Client: This site on the transcription regulator PadR N-terminal domain-containing protein sets aromatic and aliphatic side chains beside a highly charged stretch. How does a minibinder accommodate both?

The target is MPKPKPDAFLPLKSNWFHILICLVEGEQHGYGIMLDVLERSGGKVRLWPATLYGSLKRLIEKGLIAESGERPAPELDDARRRYYKLTPLGRQVLDLESQRLKDLVRVLDARRRQEARS

The starting binder is SLEEIVERLFRKFERENDEELSEEFREAARRVVRRNERRIYRKAKTDKERAKLVLEIIFYVYDQFQR

Folding the sequences together gives this model.
């Protein structure tokens, strides 16, 4: 049986990569994803609702993430949060993107060493 | 005030996303903020903390509009 071709999704859009990283350790809701990205970027990357939820919708359509349920938001009266999780395909794509970036950094480091010798 | 925080965040949203928010969305967000006013003041003691809770409400309302 032929396997799906996760590399067809590469390179990932920056926003998509940020979102997938947030879901590695478990499910998360949209505001939690925004906070995670903002914190990890030192305040430089803020995914406002239009960008965030637009990206989440596309990632669901592509099968990289799925909704995992709704839960009450204990901080807010009468409110329920939607949660998201990585799919097996999403995890595969994230792993491939990680490797692609590692390989690029390796190439850069090698070229910097060559430059210093000349 | 919470009303001032809400309007400031709407302006920032529109500026940074080049998107005009509908009046329906704005009113829904204002309504949820008013509904949670006592809880917000109880849990958040600074304007910065209050802005975080209001921002969370904006995300929540936006998510509802995606349904």
């Amino acid at each position: 049986m032929p396997k799906p071709k996760p590399d067809a999704f590469l390179p990932l859009k920056s926003n998509w990569f940020h979102i997938l990283i947030c879901l590695v350790e478990g499910e998360q809701h949209g505001y939690g994803i925004m906070l995670d990205v903002l914190e990890r970027s030192g305040g430089k990357v803020r995914l406002w609702p239009a960008t965030l939820y637009g990206s989440l919708k596309r990632l669901i359509e592509k099968g990289l993430i799925a909704e995992s349920g709704e839960r009450p938001a204990p901080e807010l009266d009468d409110a329920r949060r939607r949660y998201y999780k990585l799919t097996p395909l999403g995890r595969q794509v994230l792993d491939l993107e990680s490797q692609r970036l590692k390989d690029l950094v390796r190439v850069l480091d090698a070229r910097r060493r060559q430059e210093a010798r000349s | 005030s919470l009303e001032e925080i809400v309007e400031r965040l709407f302006r920032k949203f529109e500026r940074e996303n080049d998107e005009e928010l509908s009046e329906e969305f704005r009113e829904a967000a204002r309504r949820v903020v008013r509904r949670n006013e006592r809880r917000i003041y109880r849990k958040a003691k600074t304007d910065k903390e209050r802005a975080k809770l209001v921002l969370e409400i904006i995300f929540y309302v936006y998510d509802q509009f995606q349904r």

Consultant: We can compare mutants, each against the working design, meaning the best so far. All structures and binding outcomes here are predictions, with no measured affinities behind them.

Client: Take methionine in place of Leu9, which sits in the binder's first helix without steady target contact.

Consultant: Binding is expected to stay about the same, so leucine remains. Methionine finds no lasting partner either.

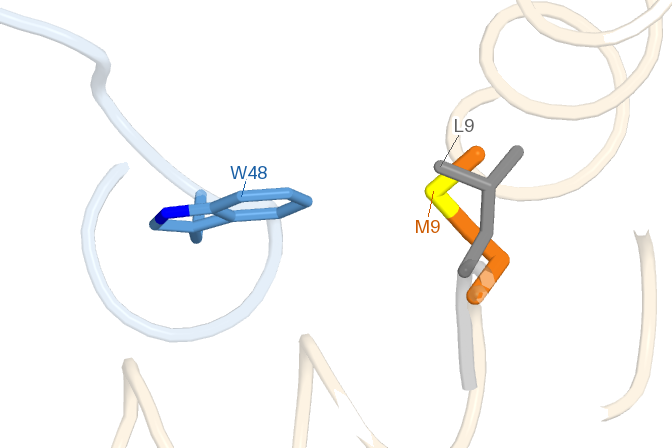
Methionine (orange) in place of Leu9 (gray), with target Trp48 (blue). The close-ups each come from a single predicted structure, whose polar contacts are dashed; the text follows the consensus of the predictions, so the two can differ.

Client: What about lysine in place of Phe59 and arginine in place of Tyr62, in the third helix? Phe59 nestles among target Tyr31, Met34, Trp48, Pro49, Leu52 and Tyr53; Tyr62 covers target Pro49, Ala50 and Tyr53.

Consultant: This mutant is expected to be a far weaker binder and is dropped. It cannot be placed reliably on the target. Burying charges in a hydrophobic patch is probably costly, though the two effects cannot be separated.

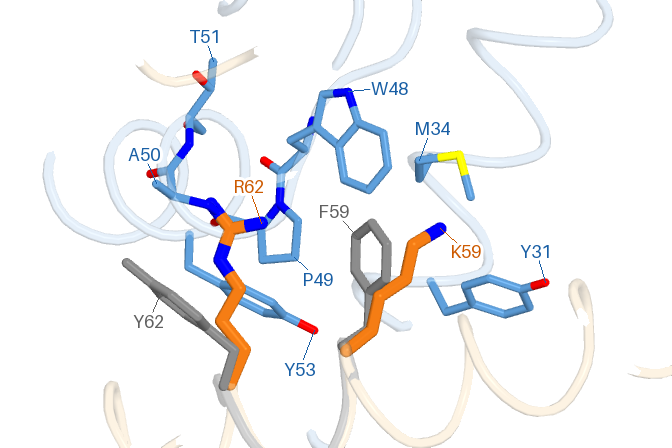
Lysine in place of Phe59 and arginine in place of Tyr62, overlaid on the earlier pose, with target Tyr31, Trp48, Pro49 and Tyr53.

Client: And aspartate in place of Asn17, which touches target Trp48 from the first helix?

Consultant: That is expected to be a far stronger binder and becomes the working design. Asp17 keeps the contact and hydrogen-bonds to target Thr51, while binder Glu16 gains a salt bridge to target Arg46. The carboxylate probably suits the start of a target helix, where backbone NH groups are available.

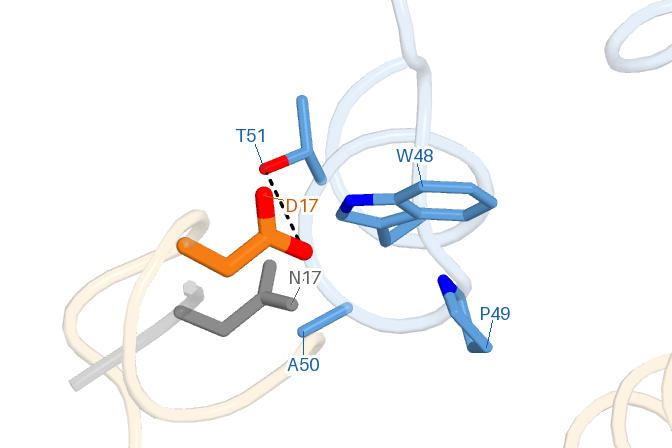
Aspartate in place of Asn17, with target Trp48, Ala50 and Thr51.

Client: Consider tyrosine in place of Glu56 with isoleucine in place of Tyr62. In the third helix, Glu56 touches target Tyr31 and pairs with target Arg81, while Tyr62 still covers target Pro49, Ala50 and Tyr53.

Consultant: A weaker binder is expected, so neither is kept. Tyr56 hydrogen-bonds to target Glu75 but forfeits the salt bridge, Ile62 misses target Ala50, and binder Phe59 loses target Tyr53. Any of these losses could contribute.

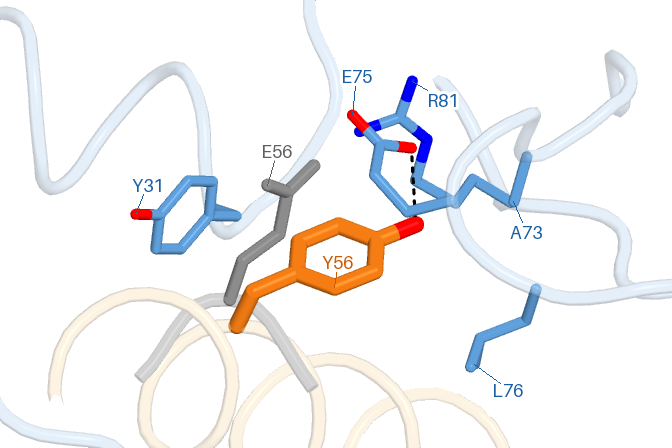
Tyrosine in place of Glu56, with target Tyr31, Glu75, Leu76 and Arg81.

Client: How about threonine in place of Ile57, a third-helix residue resting against target Leu76?

Consultant: No real change in binding is expected, and isoleucine stays. Threonine reaches the same leucine, so a smaller side chain seems sufficient.

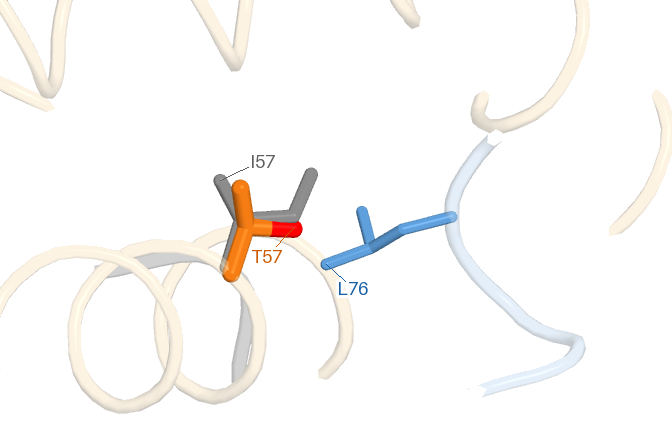
Threonine in place of Ile57, with target Leu76.

Client: What does valine in place of Ala29 do? That second-helix alanine has no consistent target contact.

Consultant: The mutant is expected to be a stronger binder, and Val29 is carried forward. It makes no steady contact either. Elsewhere, binder Asn36 gains a hydrogen bond to the backbone of target Asp77, while binder Glu16 loses its salt bridge and hydrogen bond. The contacts do not clearly explain the gain.

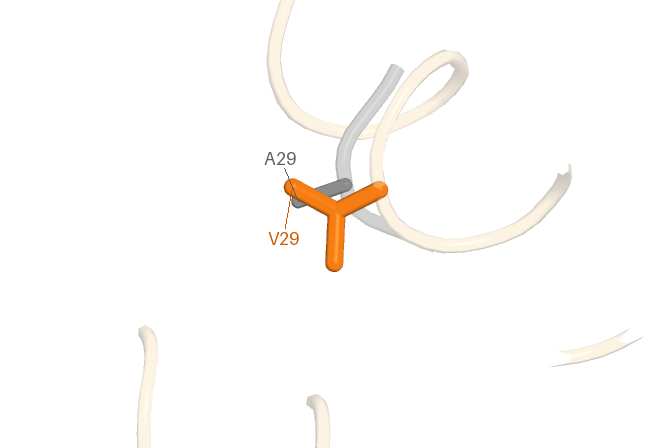
Valine in place of Ala29 on the binder.

Client: And arginine in place of Ile57, which still lies against target Leu76?

Consultant: It is expected to be a far weaker binder, so isoleucine stays. Arginine keeps that contact and hydrogen-bonds to the backbone of target Glu75, but binder Asn36 loses its bond to target Asp77. A long, charged side chain may disturb the fit against this loop.

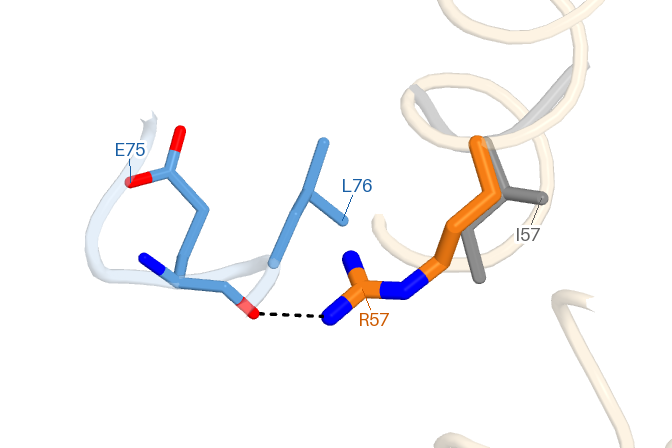
Arginine in place of Ile57, with target Glu75 and Leu76.

Client: What about aspartate in place of Arg67, at the binder's tail, near the like charge of target Arg82?

Consultant: Expected binding is about level, and the working design stands. Asp67 forms a salt bridge with that arginine, perhaps worth little at a mobile chain end.

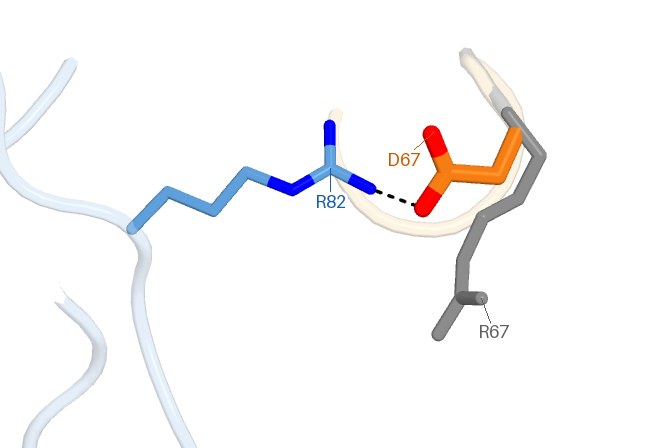
Aspartate in place of Arg67, with target Arg82.

Client: Take glutamine in place of Phe59, whose ring sits in the target's patch around Tyr31 and Trp48.

Consultant: A far weaker binder is expected, and phenylalanine stays. No dependable bound arrangement emerges, plausibly because a polar amide cannot replace the ring's hydrophobic packing.

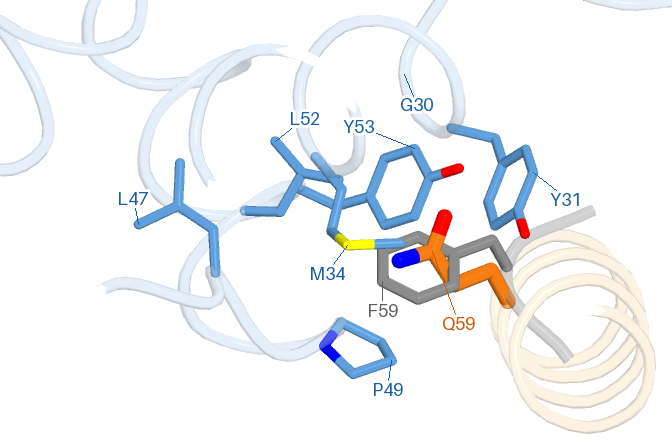
Glutamine in place of Phe59, with target Tyr31, Met34, Leu52 and Tyr53.

Client: How about methionine in place of Val32 with arginine in place of Asn36, in the second helix? Val32 has no steady contact; Asn36 touches target Leu76 and bonds to the backbone of target Asp77.

Consultant: This is expected to be a stronger binder, and both mutations join the working design. Both residues touch target Leu76, which binder Ile57 releases. Arg36 also hydrogen-bonds to the backbone of target Glu75 and forms a salt bridge with target Asp77. Packing and charge pairing may both help, but neither mutation can be credited alone.

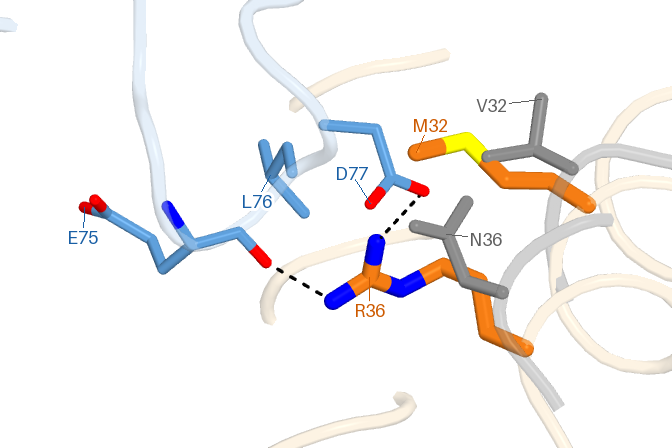
Methionine in place of Val32 and arginine in place of Asn36, with target Glu75, Leu76 and Asp77.

Client: Then what of leucine in place of Arg36, which engages those three loop residues?

Consultant: It is expected to be a comparable binder, so arginine remains. Leucine lies against target Leu76 and Asp77 without the polar bonds, suggesting that the salt bridge is dispensable.

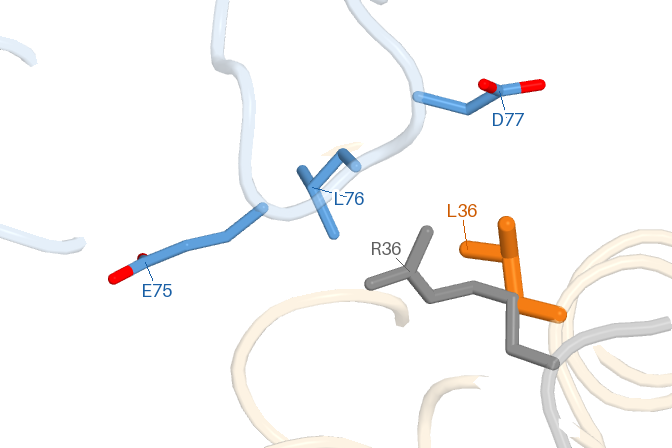
Leucine in place of Arg36, with target Glu75, Leu76 and Asp77.

Client: Suppose leucine in place of Arg36, at that same target loop, comes with glycine in place of Asp18, a binder loop residue without steady target contact?

Consultant: Again, similar binding is expected, and neither is adopted. Leucine packs as before, and Gly18 finds no partner, which may be why it matters little.

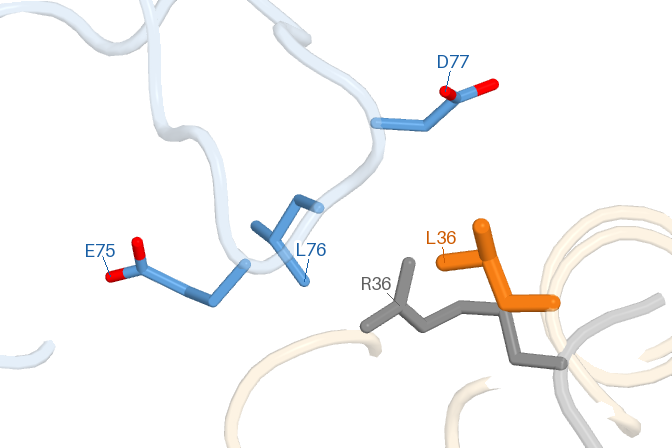
Leucine in place of Arg36 in the double mutant, with target Glu75, Leu76 and Asp77.

Client: What about leucine in place of Phe59, which spans the target's hydrophobic patch?

Consultant: That mutant is expected to be a far weaker binder and is set aside. Leucine retains target Tyr31, Met34, Pro49 and Tyr53 but misses Trp48 and Leu52. Hydrophobicity apparently is not enough without the ring's reach and shape.

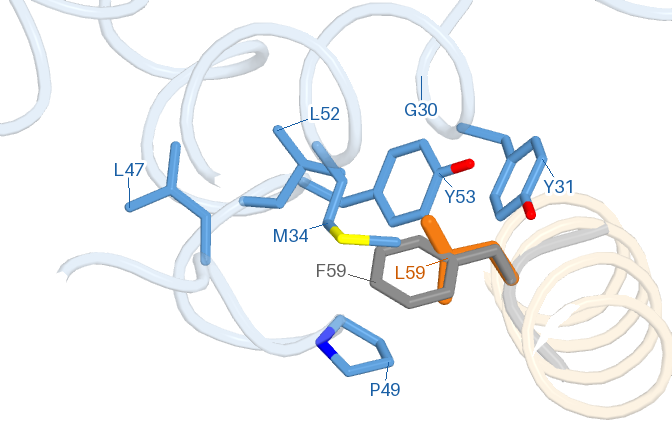
Leucine in place of Phe59, with target Tyr31, Met34, Leu52 and Tyr53.

Client: And tryptophan in place of Phe13, which meets target Trp48 and Pro49 from the first helix?

Consultant: Binding is expected to be much the same, so phenylalanine stays. Trp13 adds target Ala50, but binder Asp17 loses its bonds to the backbone of target Ala50 and Thr51. The changes may cancel.

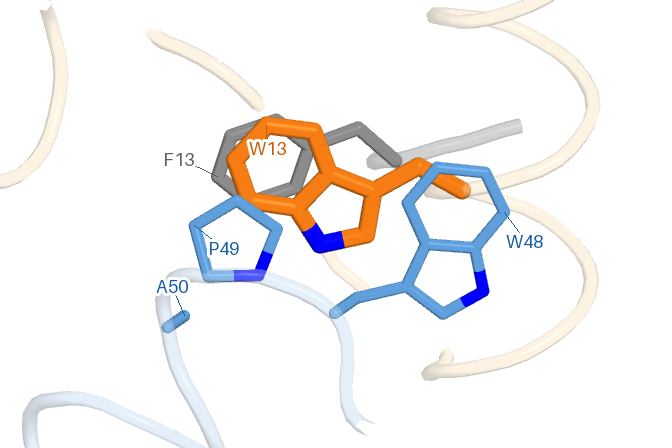
Tryptophan in place of Phe13, with target Trp48, Pro49 and Ala50.

Client: Consider methionine in place of Lys52 with tryptophan in place of Phe59. In the third helix, the backbone of Lys52 hydrogen-bonds to target Tyr31, and Phe59 occupies the hydrophobic patch.

Consultant: The result is expected to be a far weaker binder, and neither is kept. Met52 only grazes target Tyr31 and Leu35. Trp59 additionally reaches target Gly30 and Leu47 but loses the backbone hydrogen bond to target Tyr53. The larger ring may displace the helix, though methionine could share the blame.

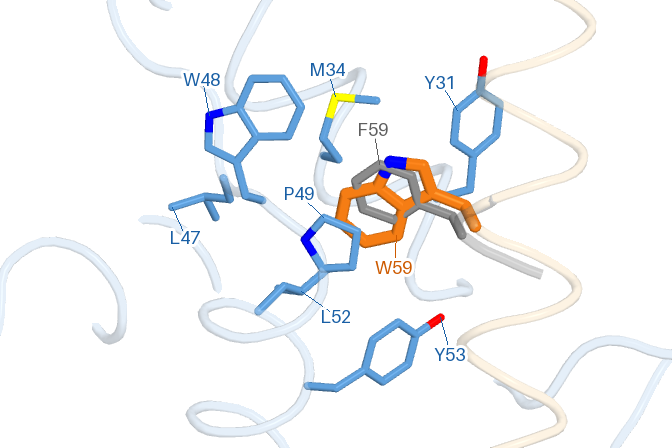
Tryptophan in place of Phe59, with target Tyr31, Leu47, Trp48 and Tyr53.

Client: How about lysine in place of Arg67, which currently pairs with target Glu70 and leans on target Arg82?

Consultant: No appreciable change in binding is expected, and arginine remains. Lysine loses the salt bridge and merely brushes target Arg82, again suggesting that the tail contributes little.

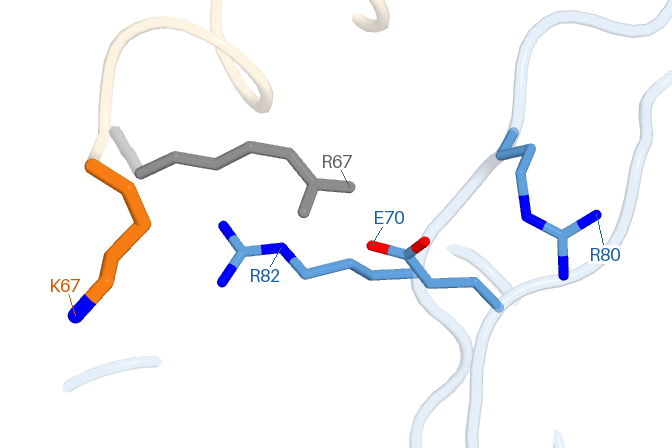
Lysine in place of Arg67, with target Glu70, Arg80 and Arg82.

Client: Which design ranks highest overall?

Consultant: The one carrying Asp17, Val29, Met32 and Arg36, which is expected to be a far stronger binder than the start. Its sequence is SLEEIVERLFRKFEREDDEELSEEFREAVRRMVRRRERRIYRKAKTDKERAKLVLEIIFYVYDQFQR

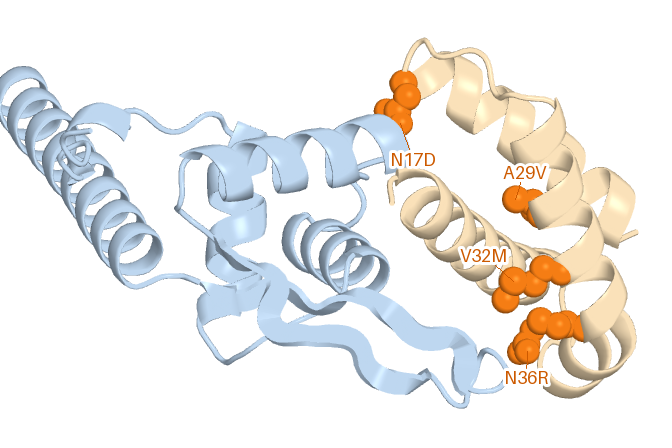
The final complex, with the target pale blue, the binder pale orange and side chains differing from the start as orange spheres.

Client: So what does this target want from a binder?

Consultant: The predictions favor phenylalanine at binder position 59 in the hydrophobic patch, flanked by aromatics at 13 and 62, and aspartate at 17 to accept hydrogen bonds around target Thr51. Against target Leu76, they favor methionine at 32 together with arginine or leucine at 36. Valine at 29 helps for unclear reasons, and glutamate at 56 seems worth keeping opposite target Arg81, although 56 and 62 change only in double mutants. Positions 9, 18 and 67 tolerate the substitutions tried. The predictions argue against arginine at 57, where isoleucine or threonine serves, and against polar or aliphatic side chains at 59, and possibly a larger ring there too.